Substitutions in a helical minibinder against a SlyX family protein

The site on this SlyX family protein from Betaproteobacteria is a long helical face on which leucines and alanines are interspersed with glutamines, a threonine and an arginine. The chemical problem is to cover the nonpolar patches without leaving the polar groups between them short of partners. The starting binder has 74 residues and lays its first helix along this face.

Target sequence: MESRLTELEVKLNLAEDAIDALNHTLFRQQQQIDLLQAQMRELYRQSQTTDSTDAAEALNQPADPRAEIPPHY

Starting binder: SPQLALILLRIAGIQLDTIETLLKIRLKRLEVEYEQGDEEVEEEIRGTERSLRGTQRASRAVKRAYDAIEAAAN

All structures and outcomes here come from computation, and none from experiment. Each round alters the current lead, initially the starting binder, and is compared with it.

Round 1. Entry for I7H and D17E; relative to the current lead, predicted binding deteriorates. In the lead, binder Ile7 nestles among target Leu36, Gln39, Met40 and Leu43, and binder Asp17 forms a salt bridge with target Arg28. Histidine brings a polar ring to a mostly oily patch, while glutamate keeps the charge but lengthens its reach. The variant has no reliable pose, and either change could be responsible.

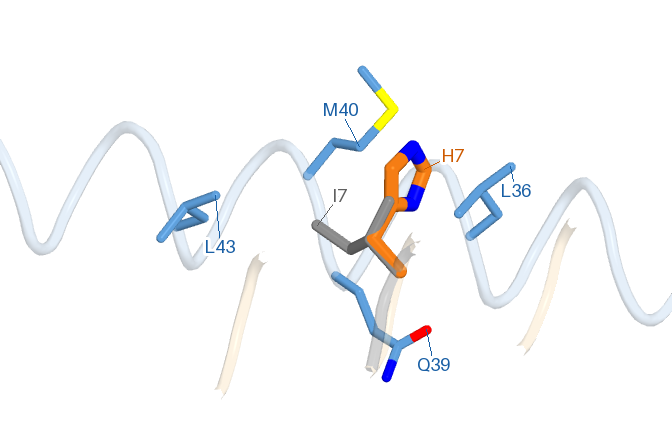
I7H laid onto the lead's pose by target Leu36, Gln39, Met40 and Leu43, with the old side chain gray, the new one orange and target residues blue. In every panel, a dashed line is a polar contact in that particular model; the text counts only contacts that most of the models share.

Round 2. Tried I7Y with R10T; binding to the target drops, per model. Binder Arg10 hydrogen-bonds to target Gln32 and Gln39 while lying against Leu35 and Leu36, a span threonine is too short to cover. Tyrosine may crowd the patch that holds Ile7, though the placement is too uncertain to tell.

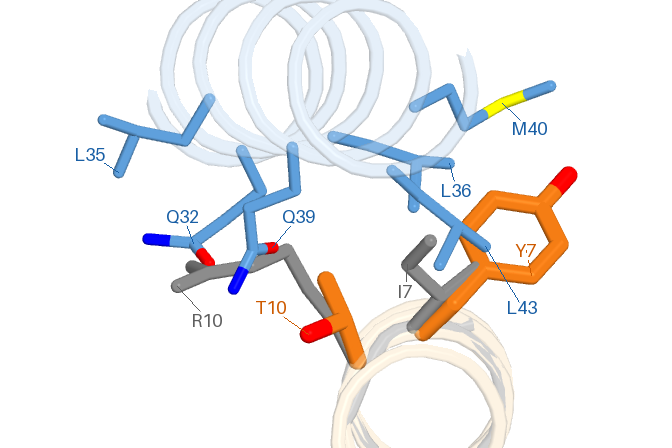
I7Y and R10T laid onto the lead's pose near target Gln32, Leu36, Gln39 and Leu43.

Round 3. Binding is examined for I25F with Y66L, and the predicted result is a loss. Binder Ile25 fits against target Ala18, Ala21 and Leu22, where phenylalanine may be too bulky. On the binder's second helix, Tyr66 hydrogen-bonds to target Gln39, which leucine's side chain cannot do. No dependable complex emerges to test either idea.

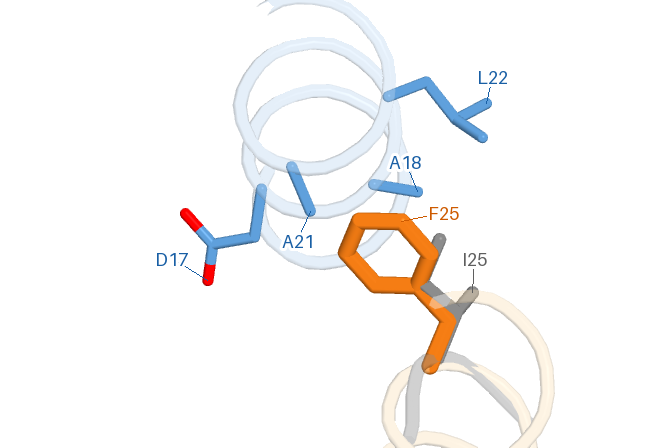
I25F laid onto the lead's pose beside target Ala18, Ala21 and Leu22.

Round 4. The R10S, T21R and Y66T variant is assessed, and its modelled binding is weaker than the lead's. Binder Thr21 touches target Ala21, Leu22 and Thr25 and hydrogen-bonds to the last. Arginine is far larger and brings positive charge near target Arg28, while the other substitutions shorten two partners of target Gln39. These are plausible costs, but the pose is unresolved.

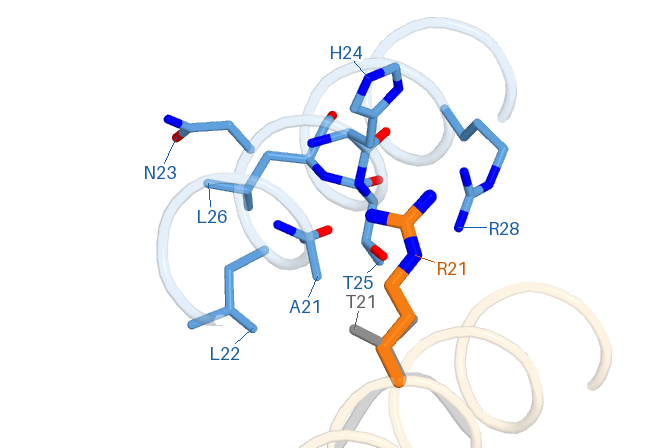
T21R laid onto the lead's pose near target Ala21, Leu22, Thr25 and Arg28.

Round 5. Entry for L6Y and T21S; predicted binding deteriorates. Binder Leu6 only grazes target Gln39. Serine at 21 keeps a hydroxyl but gives up threonine's methyl, which may matter for packing. With no trustworthy pose, the new tyrosine cannot be ruled out as the cause.

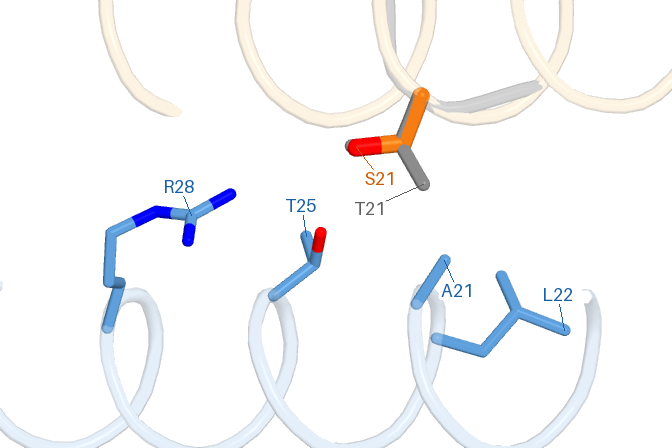
T21S laid onto the lead's pose beside target Ala21, Leu22 and Thr25.

Round 6. Tried R10T, T21A and Y66H; binding drops, per model. All three replaced residues hydrogen-bond to the target in the lead. Alanine has no hydroxyl for target Thr25, and threonine and histidine have less reach toward target Gln39. The variant cannot be placed with confidence.

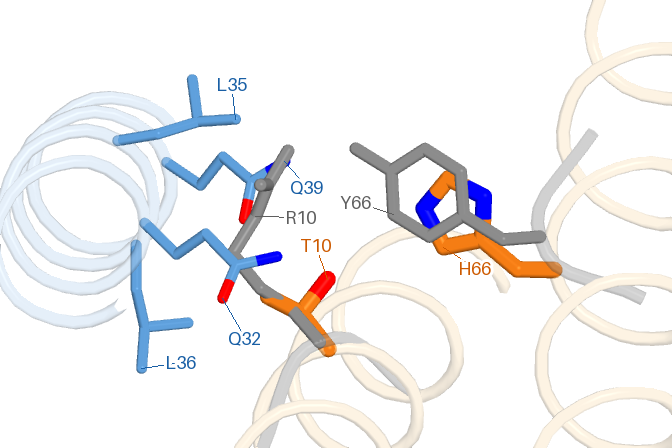
R10T and Y66H with target Gln32, Leu35, Leu36 and Gln39.

Round 7. For R29E with Y66W, the predicted result is a loss against the lead. Binder Arg29 rests on target Leu14, and glutamate offers a shorter nonpolar stem with the opposite charge. Tryptophan at 66 replaces the hydroxyl that meets target Gln39 with a larger ring system. The arrangement is again uncertain, so the cause stays open.

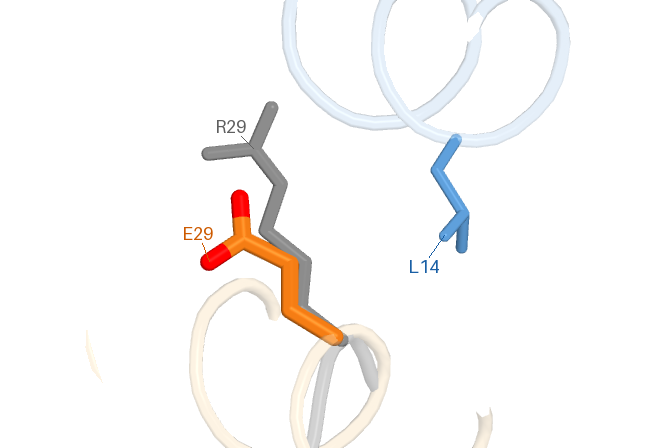
R29E laid onto the lead's pose next to target Leu14.

Round 8. The R10T, I14L and T21L variant is assessed, and its computed binding is weaker. Binder Ile14 lies against target Gln29 and Gln32, and leucine moves its branch point outward. Leucine at 21 cannot hydrogen-bond to target Thr25 through its side chain, and position 10 is shortened. No credible pose is found, and the starting binder remains the lead.

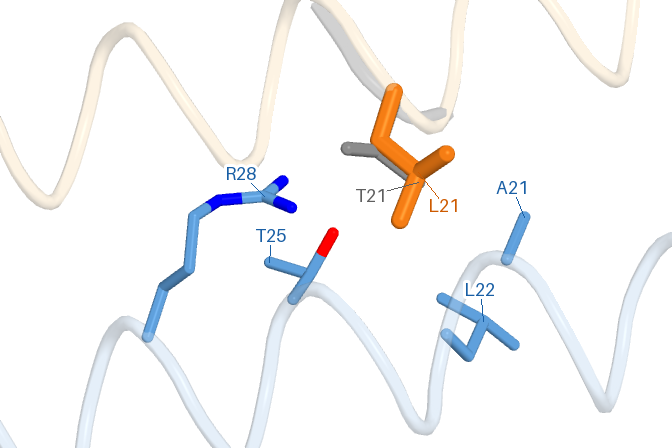
T21L laid onto the lead's pose beside target Ala21, Leu22 and Thr25.

Round 9. Entry for Q3I and T18L; predicted binding improves greatly. Binder Gln3 only skims target Leu43 and Gln46, whereas Ile3 settles against Gln39, Glu42 and Leu43, extending the patch covered by binder Ile7. Leu18 trades threonine's hydrogen bond to target Gln29 for light contact with Leu22, Thr25 and Gln29. Added nonpolar coverage is a likely explanation, though the credit belongs to the pair. Both are carried forward.

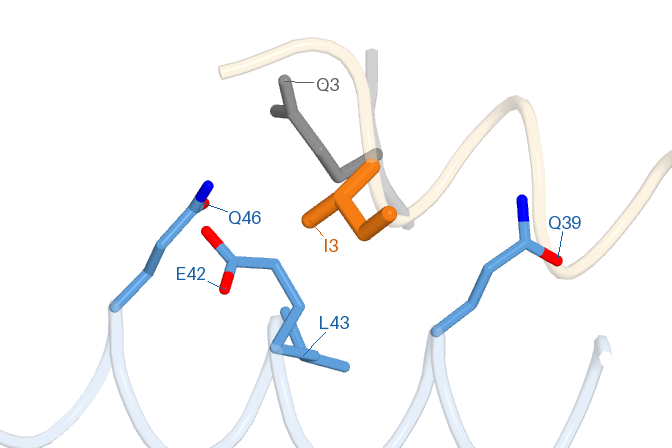
Q3I with target Gln39, Glu42, Leu43 and Gln46.

Round 10. Tried S1Q with T21I; binding drops, per model. Binder Ser1 hydrogen-bonds to target Gln46, but Gln1 merely brushes Leu43. Ile21 still meets target Ala21 and Thr25, yet loses the hydrogen bond and the Leu22 contact. Salt bridges from binder Asp17 to target Arg28 and from binder Lys28 to target Asp17 also vanish, as does binder Ile25's contact with target Ala21. The larger side chain may be unsettling its neighbors.

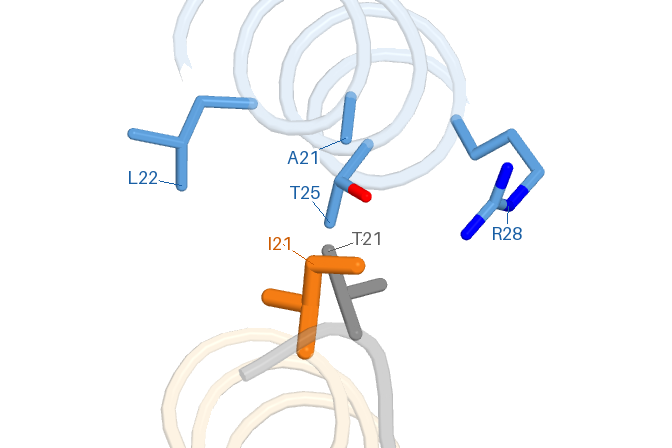
T21I with target Ala21, Leu22, Thr25 and Arg28.

Round 11. Binding is examined for R10T, V32A and A73R, and the predicted result is a large loss. Binder Val32 covers target Leu14, and alanine offers less surface for that job. Position 10 loses its long side chain, while Ala73 has no steady target contact to lose. The variant lacks a reliable pose, so the blame cannot be divided.

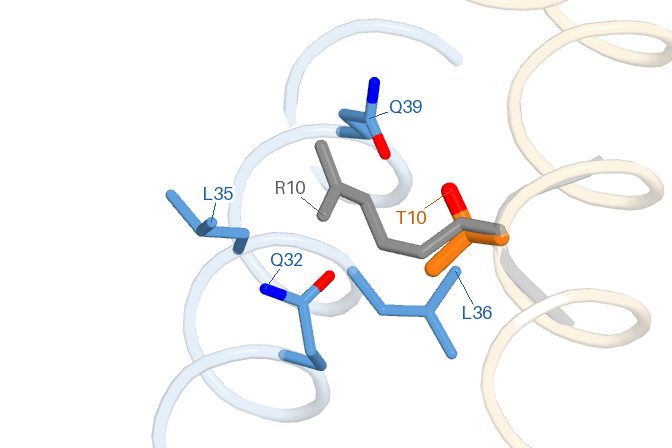
R10T laid onto the lead's pose near target Gln32, Leu35, Leu36 and Gln39.

Round 12. The L8I, Q36E and K63E variant is assessed, and its predicted binding is stronger than the lead's. Binder positions 8 and 63 make no lasting target contact before or after. Binder Gln36 grazes target Val10, and Glu36 instead grazes Lys11. Charge attraction there could help, but contacts this faint explain little. All three join the current lead.

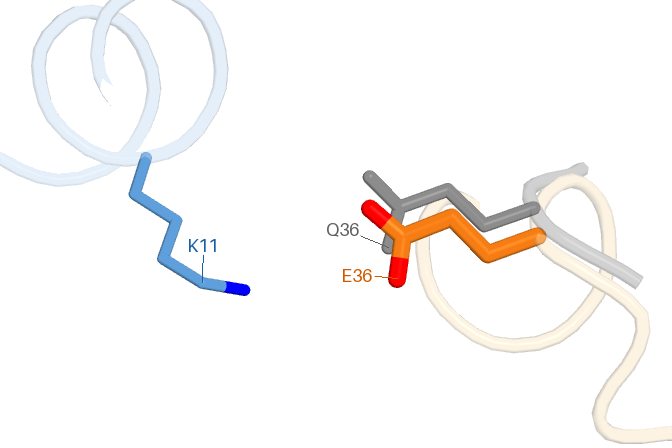
Q36E near target Lys11, with the old binder laid onto the new pose.

Round 13. Entry for I11L and D17L; predicted binding deteriorates sharply. Binder Leu11 keeps isoleucine's contact with target Leu36. Leu17 leans on target Thr25 and Arg28 but cannot form the salt bridge, and binder Thr21 loses touch with target Leu22. Leaving the arginine without its acidic partner seems the likelier cost.

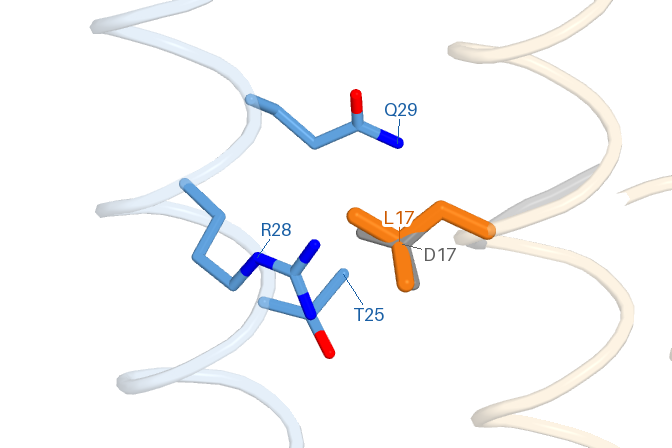
D17L with target Thr25, Arg28 and Gln29.

Round 14. Tried D17L with T55V; binding drops steeply, per model. Binder Thr55, on the second helix, has no steady target contact, and the variant has no dependable pose. Two large losses now share D17L, which strengthens the inference that target Arg28 needs its charge partner.

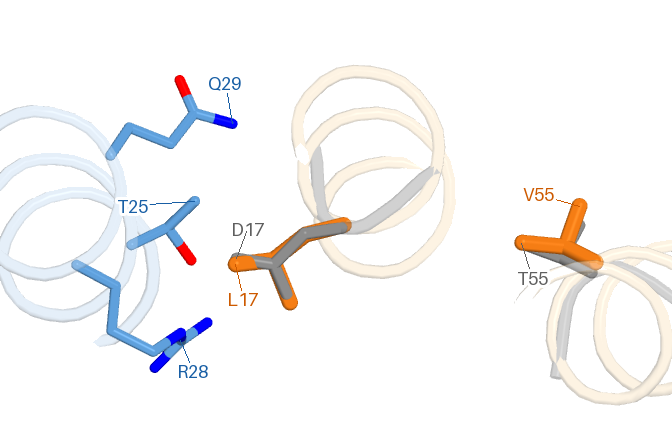
D17L and T55V laid onto the lead's pose, with target Thr25, Arg28 and Gln29.

Round 15. For I3L with R10E, the predicted result is a large loss. Leucine reshapes the binder side chain that meets target Gln39, Glu42 and Leu43. Glutamate at 10 reverses the charge and cannot donate hydrogen bonds to target Gln32 and Gln39 as arginine can. That is the more drastic change, but the unresolved pose leaves both suspect.

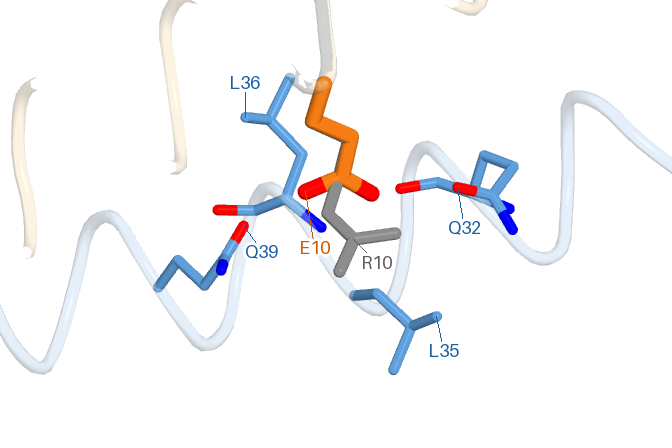
R10E laid onto the lead's pose near target Gln32, Leu35, Leu36 and Gln39.

Round 16. The L4H and D17S variant is assessed, and its modelled binding is much weaker. Binder Leu4 has only glancing contact with target Leu43, and serine at 17 is polar but cannot balance target Arg28. No convincing placement emerges. Together with the glutamate and leucine variants, this suggests that both charge and length matter at 17, although none changes that position alone.

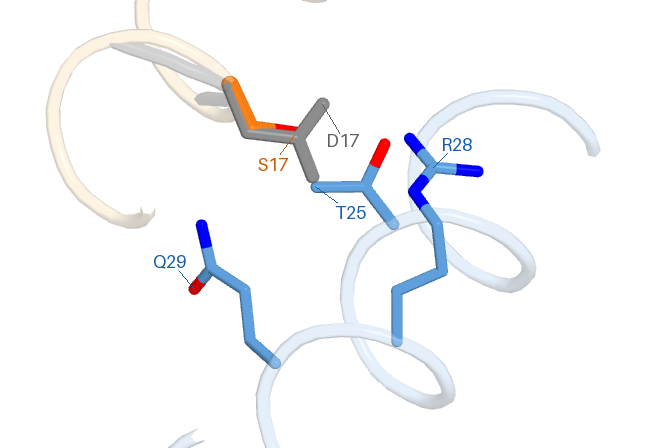
D17S laid onto the lead's pose beside target Thr25, Arg28 and Gln29.

Round 17. Entry for Q15P and T55V; predicted binding improves. Neither binder position holds a target contact before or after, and binder Thr21 loses its contact with target Leu22. The contacts do not explain the gain, and proline usually strains a helix. Both substitutions are carried forward, and the presence of T55V here points further toward D17L as the cause in round 14.

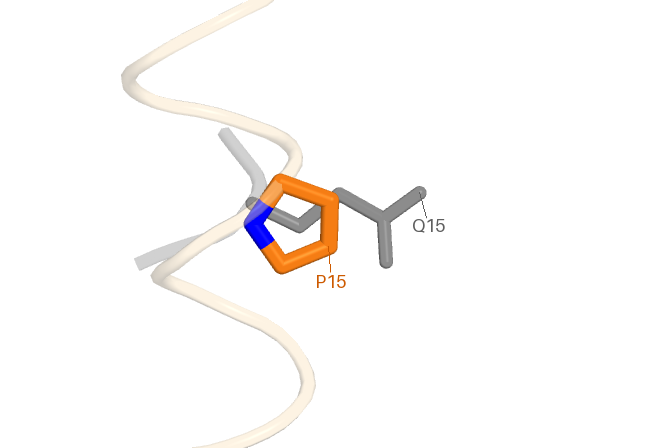
Q15P, with no target residue close enough to be drawn.

Round 18. Tried I25V with R29F; binding drops, per model. Binder Phe29 sits against target Leu14, which Arg29 only brushes in the current lead. The smaller Val25, however, keeps target Ala18 while losing Ala21 and Leu22. The lost packing may outweigh what the ring adds.

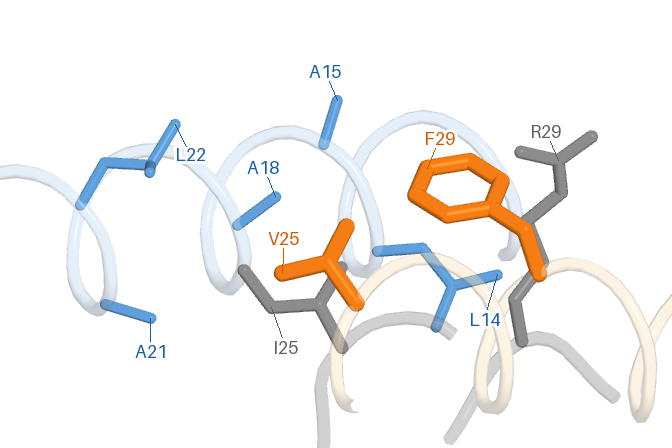
I25V and R29F with target Leu14, Ala18, Ala21 and Leu22.

Round 19. Binding is examined for R10T with D67R, and the predicted result is approximate parity. Binder Thr10 keeps contact with target Leu36 and a hydrogen bond to Gln39, but gives up Gln32 and Leu35. Position 67 has no steady target contact in either form. Arginine at 10 thus appears replaceable in this setting, so earlier losses involving R10T cannot simply be pinned on it. The lead is unchanged.

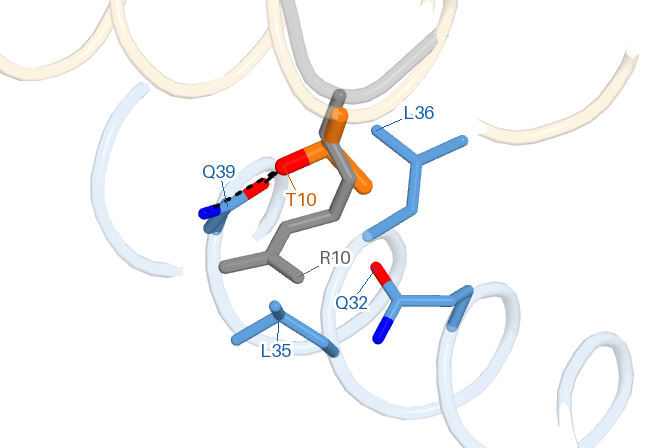
R10T with target Gln32, Leu35, Leu36 and Gln39.

The best design is the lead from round 17, carrying Q3I, L8I, Q15P, T18L, Q36E, T55V and K63E. It has a confidently modelled interface and is predicted to bind far better than the starting binder.

Final binder: SPILALIILRIAGIPLDLIETLLKIRLKRLEVEYEEGDEEVEEEIRGTERSLRGVQRASRAVERAYDAIEAAAN

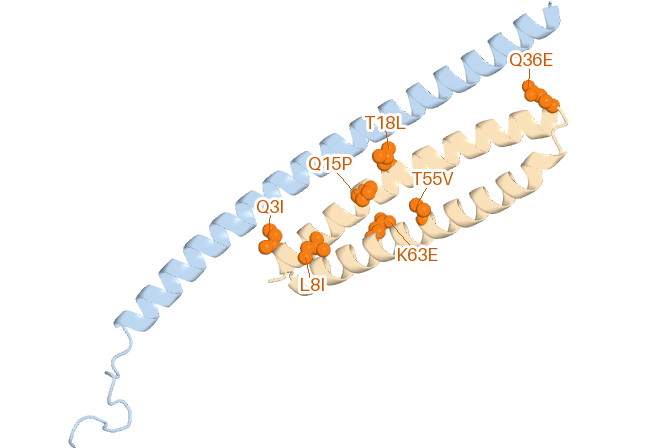
The whole final complex, with the target pale blue, the binder pale orange and side chains that differ from the start as orange spheres.

The predictions favor a binder helix that covers this target's nonpolar patches with branched aliphatic side chains. Binder Ile3, Ile7 and Ile11 cover the stretch from target Leu36 to Leu43, Ile25 fills the patch at Ala18, Ala21 and Leu22, and Val32 covers Leu14. Binder Ile14 lies against target Gln29 and Gln32, with a backbone hydrogen bond to Gln29, and leucine at 18 accompanies Ile3 in the largest gain.

Between these patches, the predictions favor well-fitted polar partners: binder Asp17 for target Arg28, Thr21 for target Thr25, and Tyr66 with a hydrogen-bond donor at 10 for target Gln39. Since every round combines substitutions, the cautions are inferences. The strongest is against removing the charge at 17, followed by replacing Thr21 or Tyr66, placing rings at 7, resizing Ile25 and putting an acid at 10.